The target is a phycobilisome protein.

Target sequence: MLSRARKLGIEAEGRYAAESELVFWEEYAASFALRREAYRHLRAAEKQIVEQTQAKLAALYPKFFQQGNQDLSTKWKTDTLRVLRHCATAVLTADSDRFRENFLVWFQTLMQAFAMQEQCNRTYELLQTEVKRLLPPAEATLVCEALELSRQILGETAQR

Starting binder: SWQELVDQHDIEIVEQLREDNPDGLIYLLAIFGAFALREGREAFEEALDRLQEEFGVTPEEAERVREVVLS

Folding the sequences together gives this model.
């Protein structure tokens, strides 16, 4: 919301607001109940979503969680839960630009440093499938928008 | 209205977001404050007071919201 308000030159105080500026705020207010339920349902289902995704990745790609003699499944689960919680926040605040700039761009640097881009593409693709199965359609649409942005940024090969 | 937006949140969402993403909580509350600020500084302060009294927002969180919205 606030990143978009700034880009559109919407000011909160000190000038007569155009009708379109009021509509901007009222549209968010009208959507908030859906966004709140999407946050609540995603948070309640996050363990199931992550565990089902982990199981499917292991079945589809038997060495997905193996790097030499190391098991990456615990690190993957921690990282994935962290991204999912930031996705939920982006849904609630209606601000994908803040999500990109304050979290995804930074986390992309970590994923590139560990060469995890392929794993990120598979992960955030399958997470969207699980979310569509478990959440009501309108909520799943909002969550999957944040997950697709995550896939694009975190799965990007090092060209930009 | 900003009052209708504030009426739609609940203490559980504030508590859950504080646990999950405390900086994200500040940003959510800043959206509520910015919407209220359209009706003036008095409405903004009223929104912050309601958030603290009714929804478990701390004085420290309210001050962070002022910094985000008013600067």
């Amino acid at each position: 919301m606030l990143s978009r308000a700034r880009k559109l030159g919407i000011e909160a105080e000190g000038r007569y607001a155009a009708e379109s500026e009021l509509v901007f705020w009222e549209e968010y207010a009208a959507s908030f109940a859906l966004r709140r339920e999407a946050y609540r349902h995603l948070r309640a289902a996050e363990k199931q979503i992550v565990e089902q995704t982990q199981a499917k990745l292991a079945a589809l790609y038997p060495k997905f969680f193996q790097q030499g003699n190391q098991d990456l499944s615990t690190k993957w689960k921690t990282d994935t839960l962290r991204v999912l919680r930031h996705c939920a926040t982006a849904v609630l605040t209606a601000d994908s630009d803040r999500f990109r700039e304050n979290f995804l761009v930074w986390f992309q640097t970590l994923m590139q440093a560990f060469a995890m881009q392929e794993q990120c593409n598979r992960t955030y693709e399958l997470l969207q499938t699980e979310v569509k199965r478990l959440l009501p359609p309108a909520e799943a649409t909002l969550v999957c928008e944040a997950l697709e942005l995550s896939r694009q940024i975190l799965g990007e090969t090092a060209q930009r | 209205s900003w009052q209708e937006l504030v009426d739609q949140h609940d203490i559980e969402i504030v508590e859950q977001l504080r646990e999950d993403n405390p900086d994200g909580l500040i940003y959510l509350l800043a959206i509520f404050g910015a919407f209220a600020l359209r009706e003036g500084r008095e409405a903004f302060e009223e929104a912050l007071d309601r958030l603290q009294e009714e929804f478990g927002v701390t004085p420290e969180e309210a001050e962070r919201v002022r910094e985000v919205v008013l600067s």

Every structure and binding outcome here is a computer prediction, not a measurement.

Carrying N21T and F35Y, the first mutant is predicted to be a far weaker binder than the starting design, which remains the template for further edits. In the template, the binder's loop residue Asn21 hydrogen-bonds to target Thr89, while Phe35 in helix 3 rests against target Trp25 and Glu26. The mutant cannot be placed reliably on the target, so neither edit can be singled out.

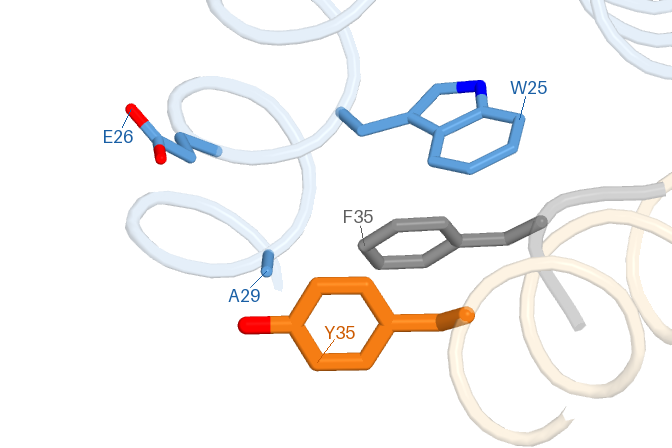
F35Y beside target Trp25, Glu26 and Ala29, with the old side chain in gray, the new one in orange and target residues in blue. In every panel, a dashed line is a polar contact in that particular model; the text goes by what most predictions agree on, which may be fewer bonds.

H9I is predicted to improve binding, and this mutant becomes the template. Position 9, in the loop after the binder's first helix, only grazes target Phe32 with either side chain. A nonpolar residue may suit that aromatic neighbor better, though the local contacts do not explain the gain. Elsewhere, binder Asp20 gains a salt bridge to target Arg85 and loses its hydrogen bond to Tyr39.

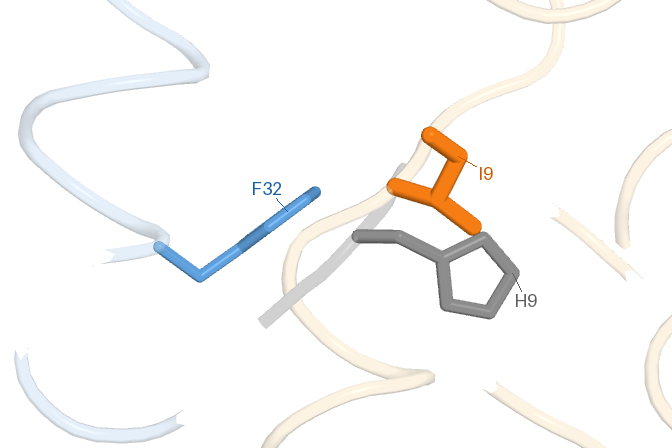
H9I beside target Phe32.

Swap in S1G and I9L, and the binder is predicted to end up stronger, so both edits join the template. Gly1 makes a backbone hydrogen bond to target Glu26, where the previous template's serine had no lasting contact. Leu9 settles against target Phe32, perhaps because it branches farther from the backbone than isoleucine. Either edit could account for the improvement.

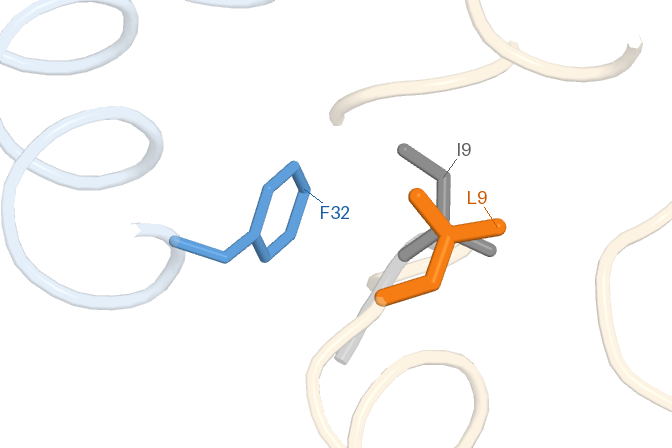
I9L beside target Phe32.

For D10N with E12D, predicted binding is about steady, and the template is kept. The binder's Asp10, in the loop, and Glu12, in helix 2, both form salt bridges with target Arg40. Neutral Asn10 merely brushes target Arg36 and Arg40, and the shorter Asp12 makes no consistent contact. These bridges seem to add little, as is common for charge pairs exposed to water.

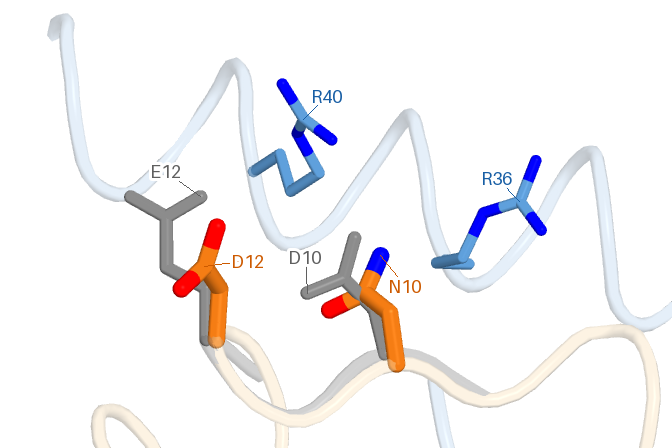
D10N and E12D with target Arg36 and Arg40.

Next come Y27F and I31H, both in helix 3, and the result is a looser predicted binder than the template. Tyr27 lies against target Leu2, Thr93, Asp95 and Arg98, hydrogen-bonding to Asp95 and the Leu2 backbone. Phenylalanine, lacking the hydroxyl, keeps only Arg98. His31 gains a hydrogen bond to the backbone of target Thr93 but gives up isoleucine's contacts with Met1 and Leu2. Both edits plausibly loosen the modelled hold on the target's N-terminus.

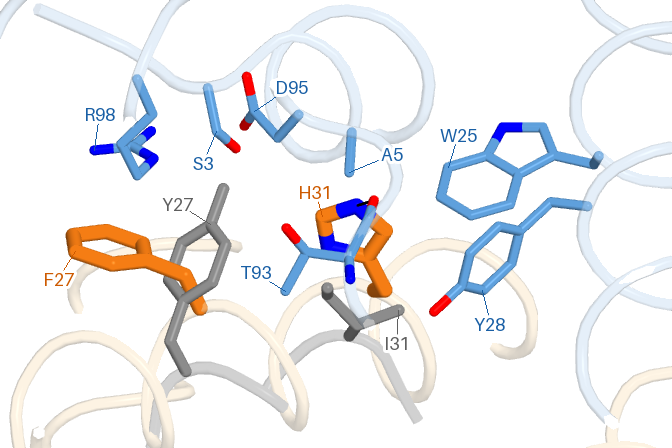
Y27F and I31H among target Ser3, Ala5, Trp25, Tyr28, Thr93, Asp95 and Arg98.

With L9E and D20N, the binder is expected to be far weaker than the template. The first edit puts a charge next to target Phe32. The second takes one from helix 2, where Asp20 pairs with target Arg43 and Arg85 and hydrogen-bonds to Tyr39. Either could be costly, and no dependable bound structure emerges to tell them apart.

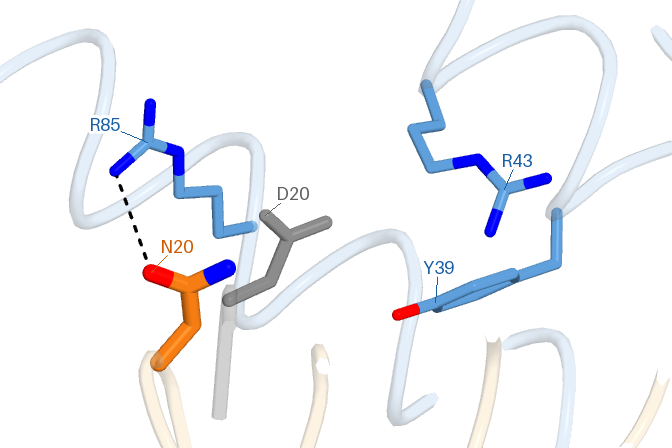
D20N with target Tyr39, Arg43 and Arg85.

L5E is predicted to impair binding. From helix 1, the binder's Leu5 covers a patch formed by target Tyr28, Ala29 and Phe32, whereas glutamate touches only Ala29. A carboxylate is a poor partner for this largely nonpolar surface, and new contacts from helix 3 to the target's N-terminal helix apparently fail to compensate.

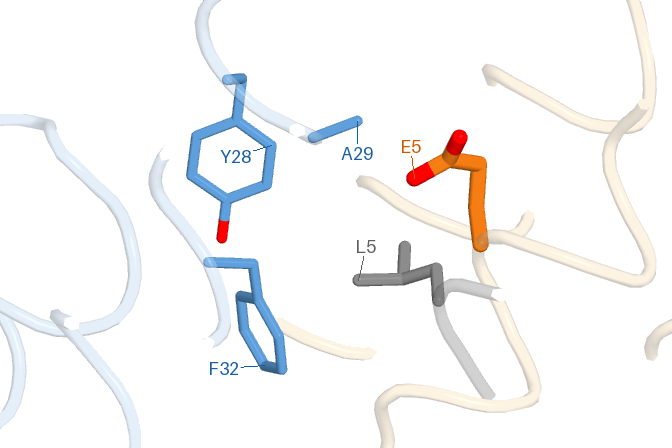
L5E with target Tyr28, Ala29 and Phe32.

Put in Q8W and R38L, and the modelled binder ends up weaker. In helix 1, Trp8 spreads over target Ala29, Ala30, Phe32 and Ala33 but loses glutamine's hydrogen bond to the Ala33 backbone. In helix 3, Leu38 keeps target Trp25 and picks up Leu8 and Gly9, giving up arginine's contact with Leu22 and its salt bridge to Glu21. The added nonpolar contact may not repay the lost polar bonds.

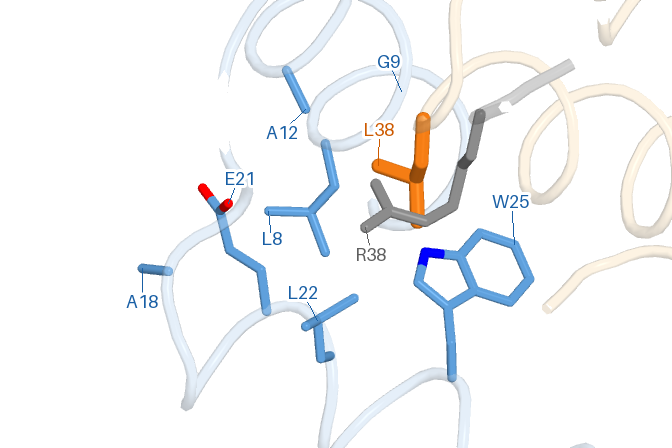
R38L among target Leu8, Gly9, Ala12, Ala18, Glu21, Leu22 and Trp25.

For L5Y with D23E, computed binding is lower. Tyr5 meets target Tyr28, Ala29 and Phe32 just as leucine does, and position 23, in helix 3, only skims target Arg98 either way. The binder does lose contact between its Leu9 and target Phe32, and between its Gly1 and target Glu26. The bulkier ring may nudge helix 1, but the edited residues' own contacts offer no explanation.

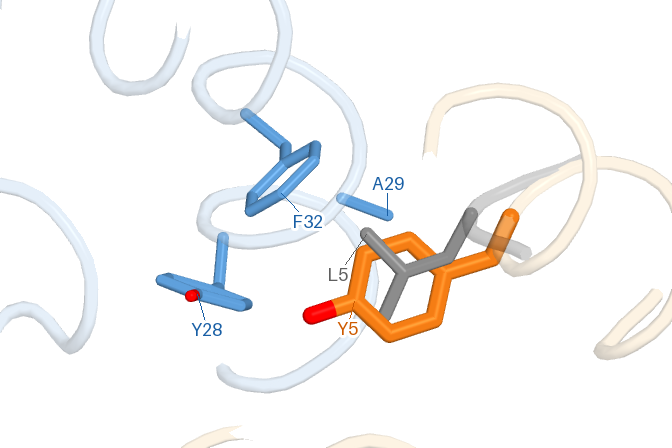
L5Y with target Tyr28, Ala29 and Phe32.

The next edit is D23N, and the mutant is predicted to bind about as tightly as the template. Aspartate and asparagine both sit at the fringe of target Arg98. With no salt bridge there to break, the negative charge appears dispensable.

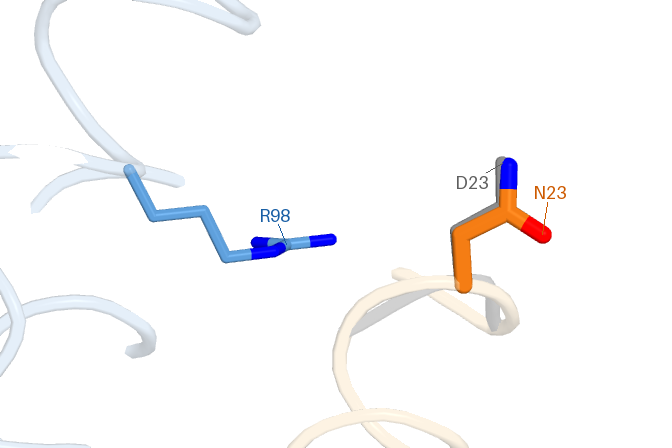
D23N beside target Arg98.

Carrying D20N and D23T, the binder is expected to differ little from the template. Asn20 loses the salt bridges to target Arg43 and Arg85 and the bond to Tyr39, but hydrogen-bonds to Arg85, while Thr23 makes a backbone hydrogen bond to target Arg98. Since D20N is tolerated here, L9E becomes the likelier cause of the earlier large drop, although Thr23 could be compensating.

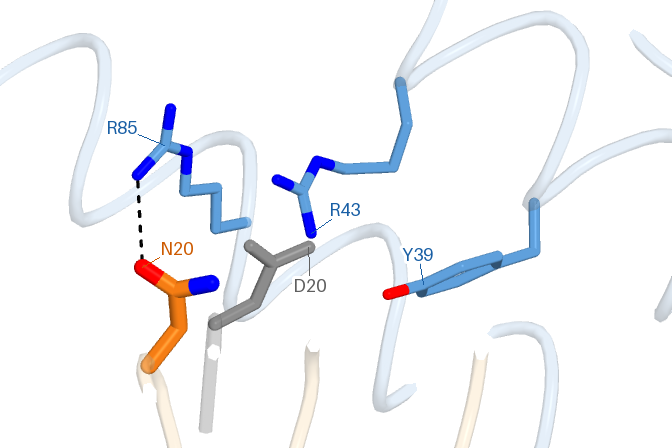
D20N beside target Tyr39, Arg43 and Arg85.

I31F is predicted to impair binding severely. The binder's Ile31 nestles among target Met1, Leu2, Trp25, Tyr28 and Thr93, and phenylalanine retains only Met1 and Tyr28. Nearby, binder Tyr27 loses its bond to the backbone of target Leu2. This pocket seems to prefer a compact, branched side chain to a flat ring, which also fits the mutant containing His31.

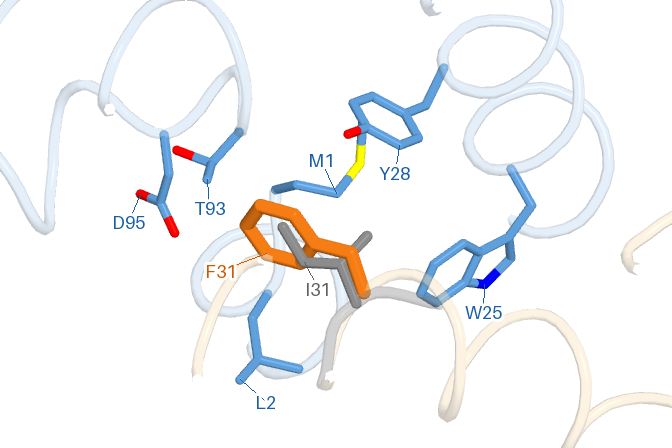
I31F among target Met1, Leu2, Trp25, Tyr28, Thr93 and Asp95.

Swap in E12V and F32Y, and the binder is expected to end up much weaker. Val12 drops the salt bridge to target Arg40, a loss that was tolerated with Asp12. In helix 3, the binder's Phe32 leans on the target's own Phe32, and tyrosine does too. Burying a hydroxyl could be costly, as could valine's poor fit in a helix, but the contacts leave the cause open.

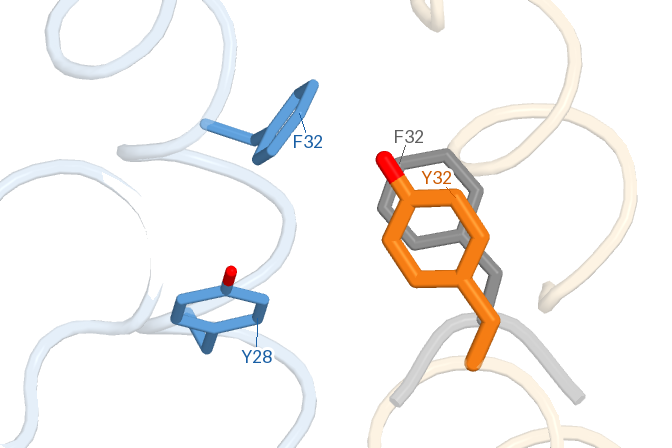
The binder's F32Y with target Tyr28 and Phe32.

For E12K, predicted binding holds roughly steady. Lysine reverses the charge, loses the salt bridge to target Arg40 and finds no stable partner. That makes the missing bridge an unlikely explanation for the previous mutant's steep decline.

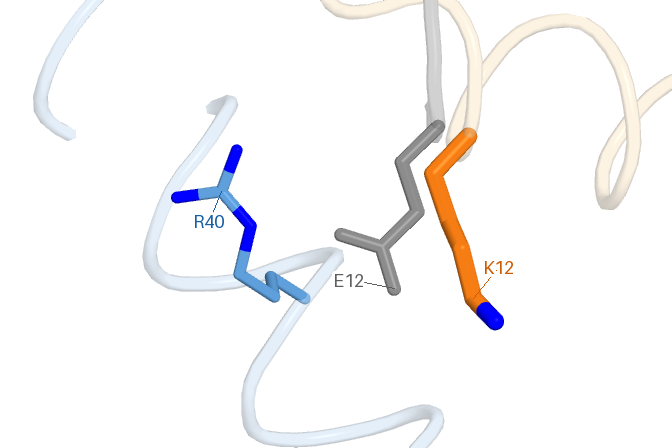
E12K beside target Arg40.

With L9V under evaluation, the modelled binder is about as tight as the template. The shorter valine hardly reaches target Phe32, which leucine contacts directly. Close packing here therefore seems optional, and nonpolar character may count for more than reach.

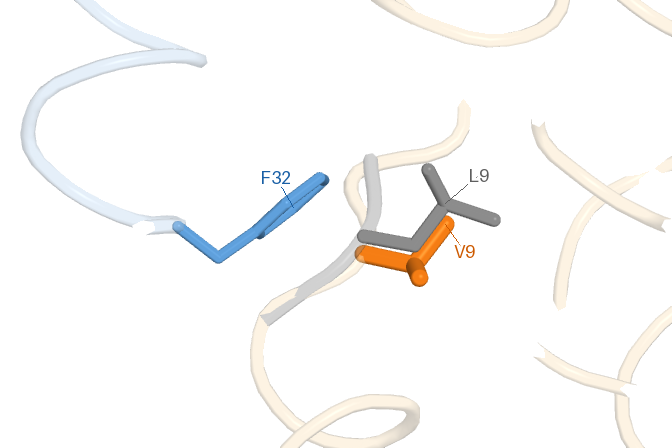
L9V beside target Phe32.

Carrying L17I and Y27W, the binder is predicted to be on a par with the template. In helix 2, Ile17 keeps leucine's contact with target Tyr39 and adds Leu92. Trp27 loses the bond to the backbone of target Leu2, yet still lies against Leu2, Thr93, Asp95 and Arg98 and hydrogen-bonds to Asp95. Like tyrosine and unlike phenylalanine, tryptophan can donate a hydrogen bond, which may be why it serves.

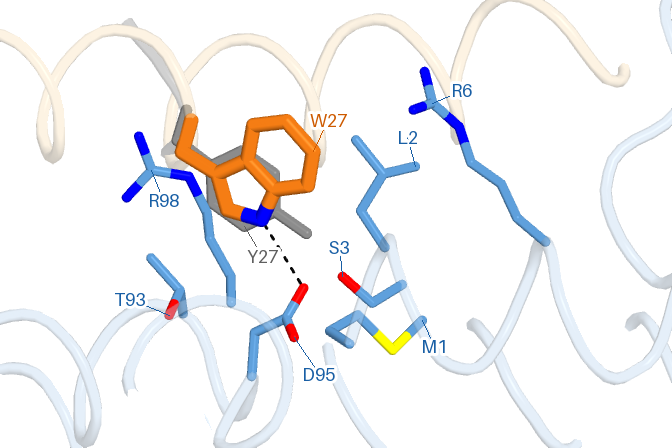
Y27W among target Met1, Leu2, Ser3, Arg6, Thr93, Asp95 and Arg98.

L5V is expected to weaken binding. Valine holds on to target Ala29 but loses leucine's contacts with Tyr28 and Phe32, just as glutamate does. Being nonpolar is apparently not enough at binder position 5, where the side chain also seems to need the length to meet those rings.

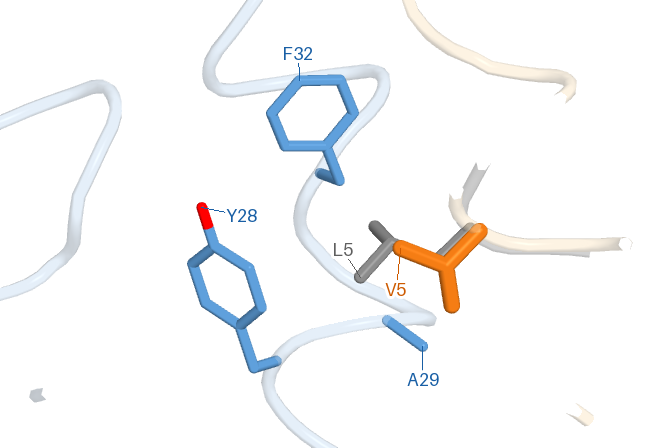
L5V with target Tyr28, Ala29 and Phe32.

Introduce F35Y alone, and the mutant is predicted to bind much like the template. Either ring rests against target Trp25, and the added hydroxyl seems to be accommodated. This points to N21T, and its possible disruption of the bond to target Thr89, as the source of the first mutant's large loss, although the template has changed since then.

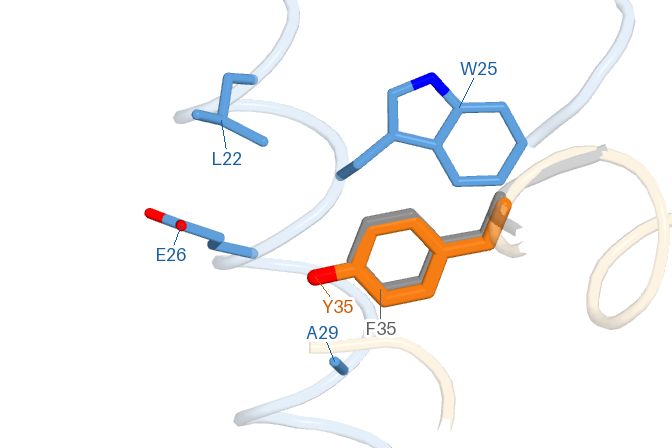
F35Y with target Leu22, Trp25, Glu26 and Ala29.

When the edit is F32W, the result is a far looser predicted binder than the template. Tryptophan still touches target Phe32, but the binder's Gly1, Leu9 and Glu12 lose their contacts with target Glu26, Phe32 and Arg40, respectively. Each of those losses is tolerated in other mutants, so they are a thin explanation. Together with the Tyr32 mutant, this suggests a space with little room for anything larger than phenylalanine.

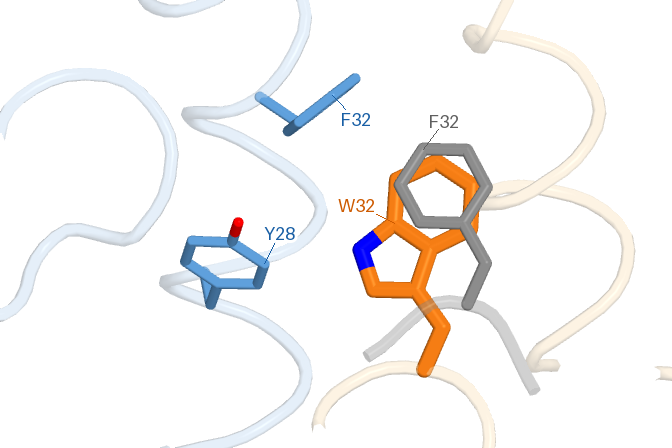
The binder's F32W with target Tyr28 and Phe32.

The best design overall is the template carrying S1G and H9L, the latter reached by way of isoleucine. It is predicted to bind far better than the starting design, with a confidently modelled interface.

Final binder: GWQELVDQLDIEIVEQLREDNPDGLIYLLAIFGAFALREGREAFEEALDRLQEEFGVTPEEAERVREVVLS

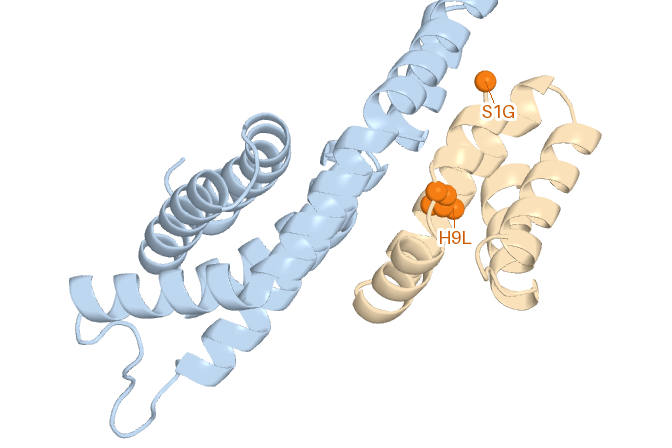
The final complex, with the target in pale blue, the binder in pale orange and the side chains that differ from the start as orange spheres.

The predictions favor a binder that fits this target's nonpolar patches closely. That means leucine at position 5 against target Tyr28, Ala29 and Phe32, isoleucine at 31 among target Met1, Leu2, Trp25, Tyr28 and Thr93, and phenylalanine at 32 against target Phe32. Position 9 does well with an aliphatic side chain, alongside glycine at position 1, while position 35 accepts phenylalanine or tyrosine against target Trp25.

Around this core, they favor an aromatic hydrogen-bond donor at 27 for target Asp95, and keeping the binder's Asn21, Gln8 and Arg38, though that evidence comes from paired edits. The acidic residues at binder positions 10, 12, 20 and 23 look more negotiable, even where they form salt bridges with the target's arginines. The clearest things to avoid are a shorter or acidic side chain at 5, a ring at 31 and a larger ring at 32, and, less certainly, tyrosine at 5, a negative charge at 9 and threonine at 21.